# Editing a nanobody against a Peptoniphilus DUF6508 protein

The surface this nanobody covers is made of loops, a piece of strand and parts of neighbouring helices, with exposed aromatic side chains among charged ones. It belongs to a DUF6508 domain-containing protein from Peptoniphilus.

The target sequence, possibly one domain of the protein: MYESLTKYLDVFKEDGYGRWIIDEKEVHFPYVNYDEAVRNFLGDVMAFVDAHEEMDLKRYSLILEDLGIEMSTEAMAEADPEVLDGQAVMALIVASMRGERFCDGFLLRLLNEGCVVKWLKRLKEIDGNERASNRRTI

The starting nanobody: EVQLQESGGGLVQAGGSLRLSCAASGSLSRFSTLGWYRQAPGKQREVVAVIVIDGILLYVDSVKGRFTISRDNAKNTVYLQMNSLKPEDTAVYYCNVRPFGNKGRNEWGKGTLVTVSS

Predicted structure:
Amino acid sequence: MYESLTKYLDVFKEDGYGRWIIDEKEVHFPYVNYDEAVRNFLGDVMAFVDAHEEMDLKRYSLILEDLGIEMSTEAMAEADPEVLDGQAVMALIVASMRGERFCDGFLLRLLNEGCVVKWLKRLKEIDGNERASNRRTI
Amino acid sequence: EVQLQESGGGLVQAGGSLRLSCAASGSLSRFSTLGWYRQAPGKQREVVAVIVIDGILLYVDSVKGRFTISRDNAKNTVYLQMNSLKPEDTAVYYCNVRPFGNKGRNEWGKGTLVTVSS
């Protein structure tokens, strides 16, 4: 189910997600220029959201609110993915992407802290458990 | 709304040092970025140094190695230590803070004049 996203576990490394841009001549405020792998990942997240309307991921902020997870880098990083289902983990991923609108560097912090990789690992675990459960019916 | 008050500007000889202070009326923890900007006469306001959400310090090339930005959360104050000052550093220096959210208000101080004589 999540393979289009969990494939990025083979791509994402401990660094190299993006760079802060500060230039006195071209920009008034610093921003992050994300690497191609991150941009491709974000595109695949949006494609996943569009393909899975039943998960209601456009309402990611409400999903997090119902779980008692504040939309801050601190609270999202502290959430334990081992107790979260696929909808909740996807809401964290979507929220991390959308958080860049609220604060430059929001996504970069979560990437550098290993949070996105941790969430992708949980999605891969969920896929593995679902395959094991489906096979036992033979 | 937060209010910002810069201080520490003045006249200094080339090669000298100044320390600018920006006192905020509220907690600095509410801001995603804290920064110093400057505007020379007849020029656009330009970025000098910024603290971003990870506590990462960013500097424009023209001030790297000479200027240091820092913060004191207990005093709600942002600092700019300016060493090895040059006449081209002459400008009005402004403190700026950006709240979380891209549509949040940017808050600017009124500025403090720094004049570097040759």

Every structure and change in binding here is computed rather than measured. Numbering runs sequentially along each chain, without an antibody scheme. Target residues are labelled as such, and all others are the binder's.

At the start, CDR2 lies against target W20, I22 and P30 and reaches target R109. CDR3 meets target F102, C103 and D104, and joins framework residues around target F29. Each design edits the running best, initially this starting nanobody.

## V52T, L58T and F100H

Q: Up, down or flat: where do V52T, L58T and F100H take predicted binding?

A: Far down. In the running best, V52 rests on target W20, L58 on target W20, I22 and P30, and F100 on target C103. Each replacement is more polar, which may suit these nonpolar partners poorly. The design has no reliable placement on the target, so its new contacts are unknown.

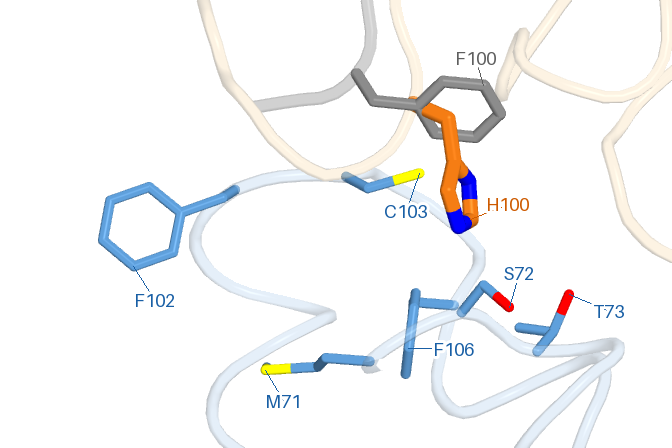
F100H near target F102, C103 and F106, with the old side chain gray, the new one orange and target residues blue. Each close-up shows one of several predicted models, with close polar atoms joined by dashes; the text goes by what most predictions agree on, which may be fewer bonds.

## V52M and I53L

Q: Are V52M and I53L tolerated without loss of predicted affinity?

A: No, much is lost, and no dependable complex emerges. Methionine lengthens the side chain facing target W20, while leucine moves the branch point of I53, which sits against target C103, G105 and F106. Both stay hydrophobic, so shape may be the trouble, though neither edit is tested alone.

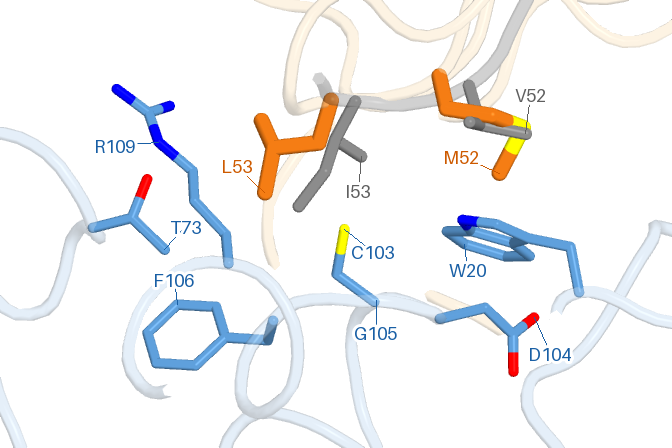
V52M and I53L beside target W20, C103, G105 and F106.

## I56Y and F100W

Q: Are I56Y and F100W predicted to weaken binding?

A: Yes, greatly. I56 only grazes target W20, and F100 leans on target C103. Larger aromatic groups can bury more surface but need room. Crowding is plausible, although there is no trustworthy bound structure to confirm it.

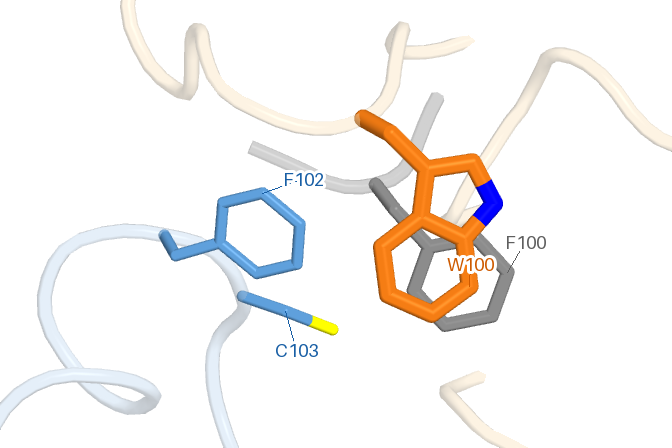
F100W beside target F102 and C103.

## I53K, D54E and R98W

Q: Would swapping the running best for the I53K, D54E and R98W design improve predicted binding?

A: No, it is a large setback, with no settled binding position. R98W removes the charge that pairs with target D104, D54E lengthens the acid that pairs with target R109, and I53K puts a charge where isoleucine meets target F106. Disturbed salt bridges could explain part of the loss.

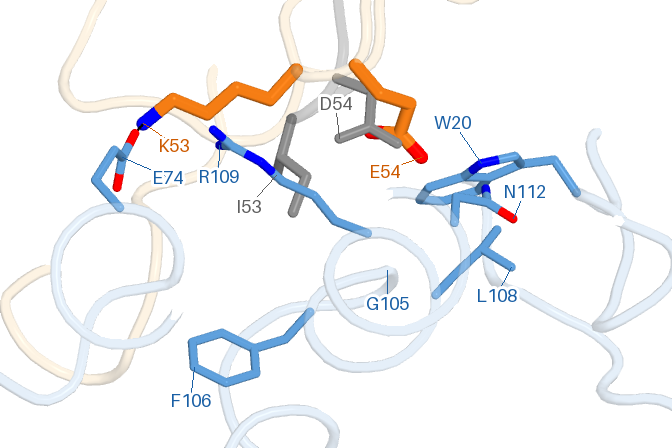
I53K and D54E near target G105, F106 and R109.

## I53R and G101K

Q: With I53R and G101K, is modelled binding up, down or flat?

A: Down. Arginine brings a long, charged chain to the contact with target C103, G105 and F106. G101 shares a backbone hydrogen bond with target F102, and lysine permits fewer backbone shapes than glycine. Either could matter, but the new interface is too uncertain to read.

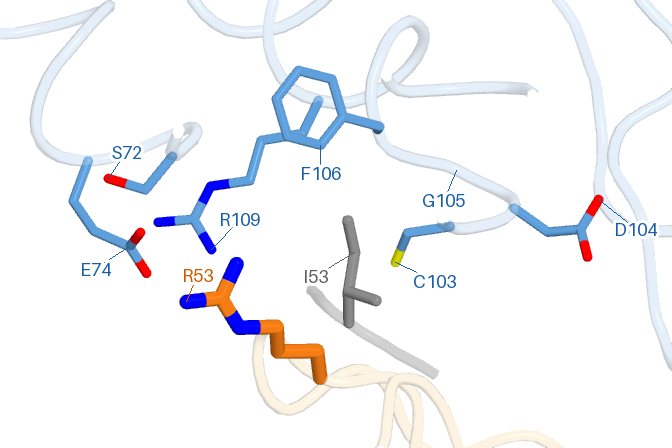
I53R near target C103, G105, F106 and R109.

## S29L, V52M and F100L

Q: Can the binder take S29L, V52M and F100L without losing predicted affinity?

A: No, it falls steeply, and the binder finds no convincing placement. S29 has no lasting target contact, whereas V52 meets target W20 and F100 meets target C103. Another loss with V52M hints that methionine fits poorly there, but the accompanying edits prevent a verdict.

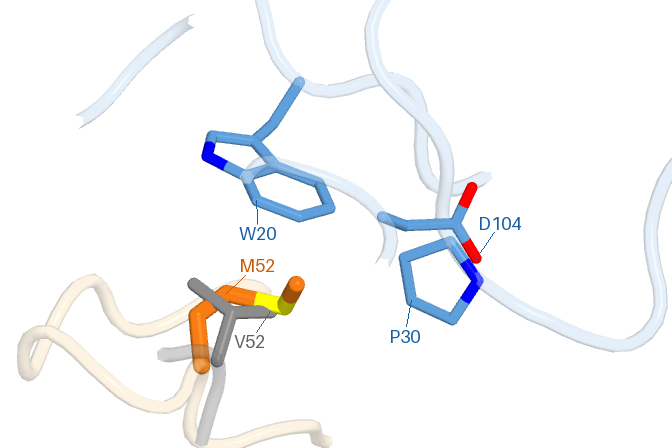
V52M, laid onto the earlier design's pose, near target W20, P30 and D104.

## V52I and N106Y

Q: Do V52I and N106Y weaken computed binding?

A: Yes, by a wide margin. Both add bulk at an existing contact, V52 against target W20 and N106 against target F29. These rings may leave little spare space, though no reliable structure shows a clash.

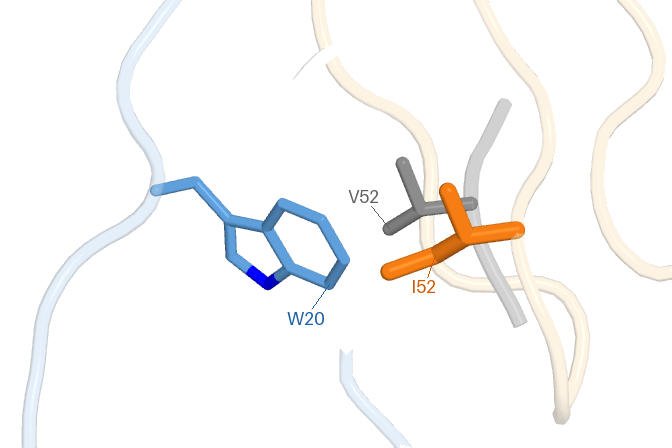
V52I beside target W20.

## D54L and L58V

Q: Would adopting D54L and L58V improve predicted binding?

A: No, it is a major setback. Leucine cannot make the salt bridge that joins D54 to target R109, and valine has less reach than L58 toward target W20, I22 and P30. Both are plausible costs, but the bound arrangement is unresolved.

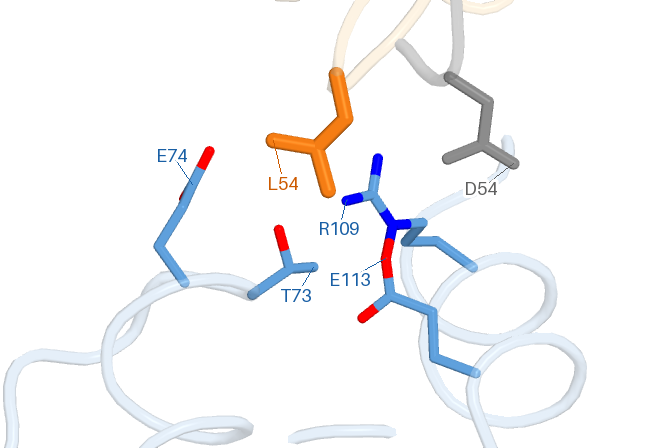
D54L near target T73, E74, R109 and E113.

## T33Q and F100L

Q: Up, down or flat: how does predicted binding respond to T33Q and F100L?

A: Far up, and this design becomes the running best. T33 in CDR1 has no regular partner, but the longer glutamine hydrogen-bonds to the backbone of target P30. L100 keeps the contact with target C103, so that contact needs no aromatic ring. The new bond is a likely contributor, although the edits are not separated.

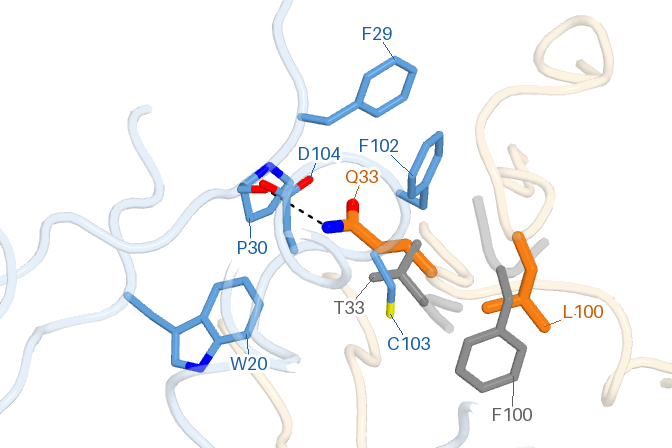
T33Q and F100L with target F29, P30, F102 and C103.

## V52T, L100A and G104D

Q: Are V52T, L100A and G104D tolerated with predicted affinity intact?

A: No, it drops sharply. T52 still rests on target W20, but A100 loses target C103, and the binder's new D104 finds no stable partner. Elsewhere, D54 loses its salt bridge to target R109, L58 leaves target I22, and G101 loses its bond to target F102. These losses appear to outweigh a new hydrogen bond from the I53 backbone to target R109.

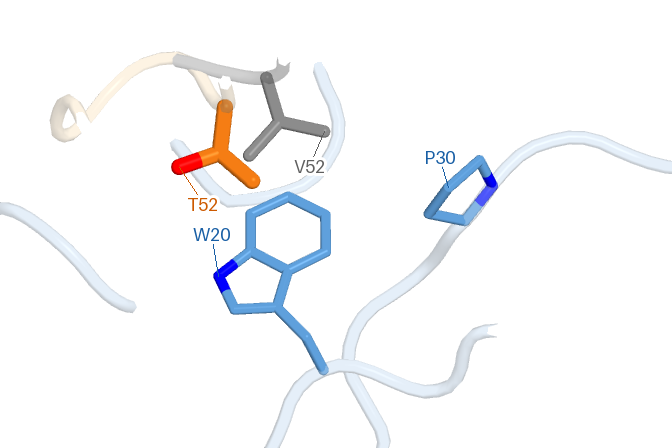
V52T beside target W20 and P30.

## V52T, L100A and K103E

Q: Are V52T, L100A and K103E expected to weaken binding?

A: Yes, severely. T52 keeps target W20, while A100 only brushes target F102 and C103. Position 103 has no persistent target contact with either charge, and N102 gains contact with target F102. These modest shifts do not explain so large a loss.

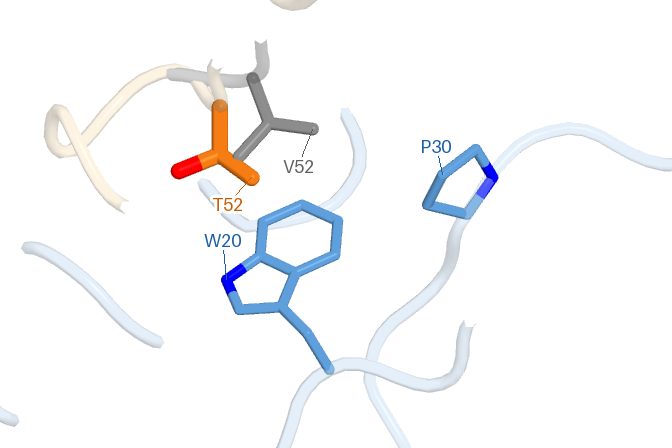
V52T with target W20 and P30.

## L34M, I53L and I56T

Q: Would trading the running best for the L34M, I53L and I56T design improve modelled binding?

A: Yes, it is an improvement, and all three edits carry forward. Where I56 skims target W20, the polar T56 hydrogen-bonds to target R109. The D54 backbone also bonds to that arginine, and W108 gains target V27.

These gains seem to offset thinner packing: L53 keeps only a light touch on target C103, L100 loosens from that cysteine, and V60 leaves target I22. Position 34 makes no consistent contact before or after.

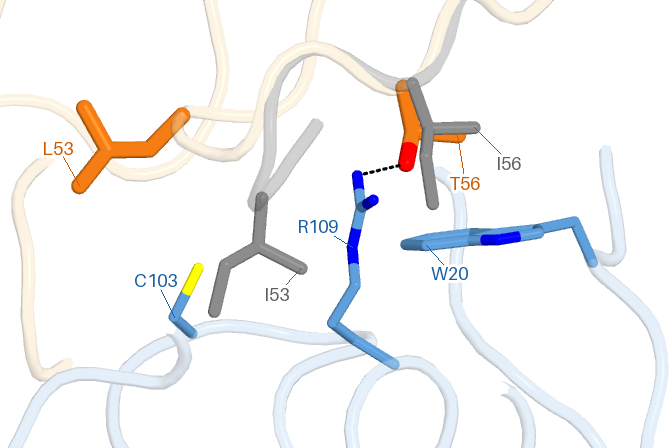
I53L and I56T near target W20, C103 and R109, with the old binder laid onto the new pose.

## D54E and L58M

Q: Does predicted binding go up, go down or stay flat with D54E and L58M?

A: It goes far down, leaving no dependable complex. D54 holds target R109 through both backbone and charge, and L58 lies on target W20 and P30. The edits preserve charge and hydrophobicity but add length and flexibility, suggesting that geometry matters at one or both sites.

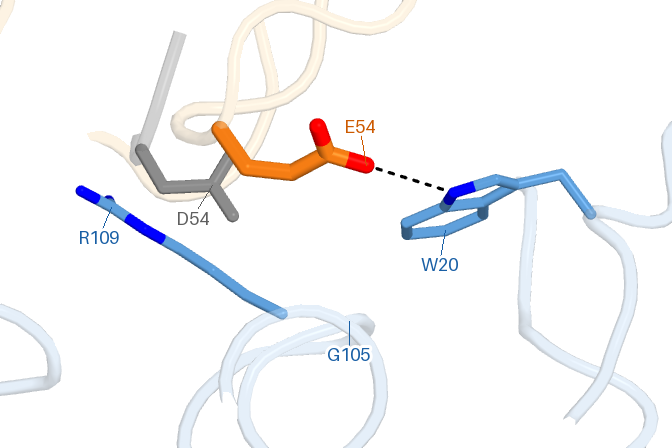
D54E near target W20, G105 and R109.

## L57E, L100A and G104D

Q: Does computed affinity survive L57E, L100A and G104D undiminished?

A: No, it falls. Neither new acid engages the target steadily, and A100 grazes only target F102, where leucine also grazes target C103. D54 loses its salt bridge and backbone bond to target R109, and R45 leaves target V27. That may cost more than new contacts with target I22, E24 and F102 return.

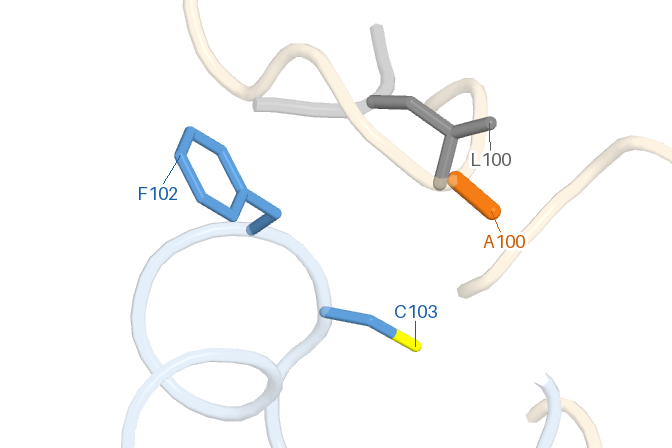
L100A beside target F102 and C103.

## V52T, L100A and N106A

Q: Do V52T, L100A and N106A weaken predicted binding?

A: No, they strengthen it, giving a new running best. T52 keeps target W20 and A106 keeps target F29. A100 nestles against target R101, F102 and C103, replacing leucine's glancing contact. S32 and Q33 gain hydrogen bonds to target D104, although S32 leaves target C103, V47 leaves target I22, and G101 loses its bond to target F102.

Smaller side chains may let the loops settle differently. Since V52T and L100A also appear together in losing designs, their effect probably depends on N106A or on the inherited edits.

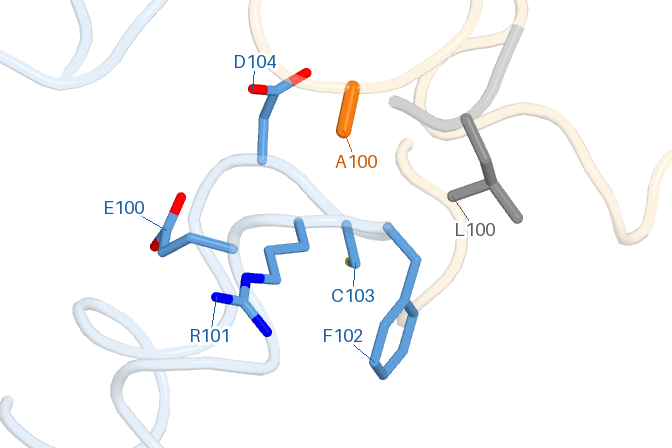
L100A near target R101, F102, C103 and D104, with the old binder laid onto the new pose.

## S32D, T56V and L58I

Q: Would switching to the S32D, T56V and L58I design improve predicted binding?

A: No, it is a large step back. D32 keeps a bond to the backbone of target D104 and touches target F102 and C103, but replaces serine's other hydrogen bond with an acid close to an acid. V56 gains packing against target W20 and I58 keeps leucine's partners, while L53 leaves target C103. Charge repulsion is a likely cause, though not an isolated one.

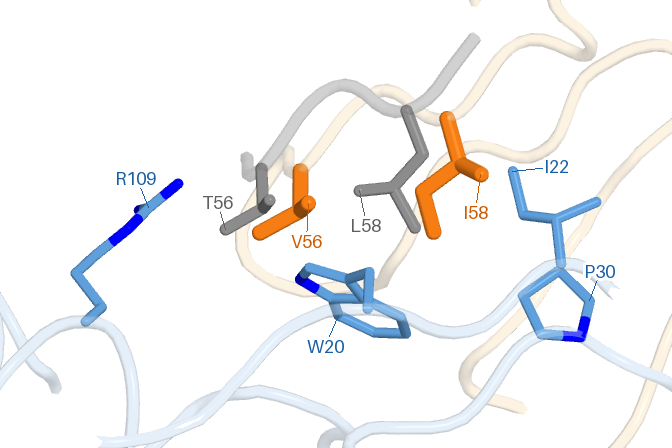
T56V and L58I with target W20, I22, P30 and R109.

## Q33G and L53N

Q: Up, down or flat: what do Q33G and L53N do to modelled binding?

A: Sharply down. Glycine gives up the Q33 bonds to target P30 and D104 and merely brushes target F29. N53 keeps target C103 and adds a bond to the backbone of target F102. Y37 shifts toward target V27 and H28, and both it and A106 leave target F29 as V50 arrives. Losing glutamine may unsettle this whole region.

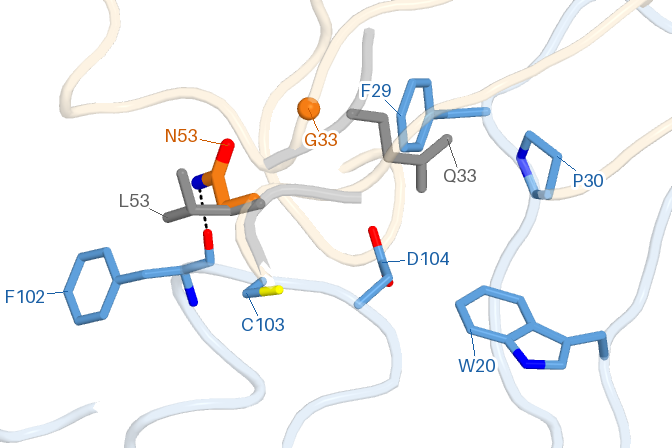
Q33G and L53N near target F29, P30, F102, C103 and D104.

## D54Y and L58F

Q: Are D54Y and L58F tolerated at no cost to predicted affinity?

A: No, the cost is large, and the binder cannot be placed with any certainty. Tyrosine removes the charge facing target R109 and adds bulk near target T73 and C103. Phenylalanine may be too broad for leucine's place against target W20, I22 and P30.

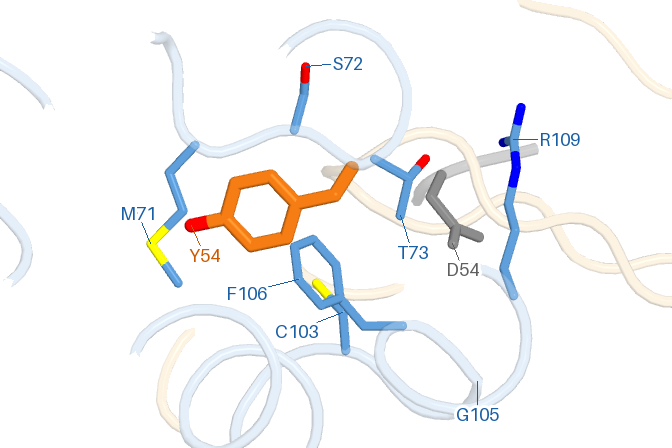
D54Y near target T73, C103, F106 and R109.

## What this target wants from a binder

The overall best is the design made by V52T, L100A and N106A. Relative to the start, it carries T33Q, L34M, V52T, I53L, I56T, F100A and N106A, and it is predicted to bind far better, with a confidently modelled interface.

Its sequence: EVQLQESGGGLVQAGGSLRLSCAASGSLSRFSQMGWYRQAPGKQREVVAVITLDGTLLYVDSVKGRFTISRDNAKNTVYLQMNSLKPEDTAVYYCNVRPAGNKGRAEWGKGTLVTVSS

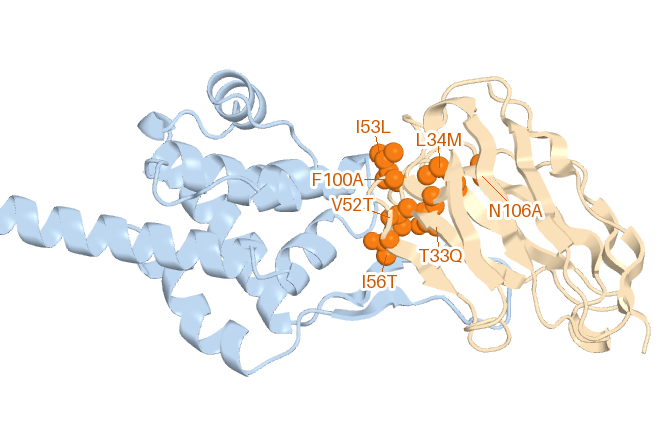
The final complex, with the target pale blue, the binder pale orange and side chains that differ from the start as orange spheres.

The predictions favor complementary partners for the target's charges. Target D104 takes a salt bridge from R98 and hydrogen bonds from the neutral S32 and Q33 and the G101 backbone, with Q33 also reaching the backbone of target P30. Target R109 pairs with a short acid at position 54.

They also favor nonpolar cover of the right size: L58 across target W20, I22 and P30, V50 on target P30, and Y37 and W108 around target F29. Compact side chains suit positions 52, 100 and 106 in the final combination, though threonine at 52 and alanine at 100 are no general recipe.

The predictions argue against an acid at 32, glycine at 33, a positive charge at 53, extra bulk at 52, 100 or 106, and replacing D54 or L58. Each warning comes from edits made in groups, so it applies most firmly to the combinations tried.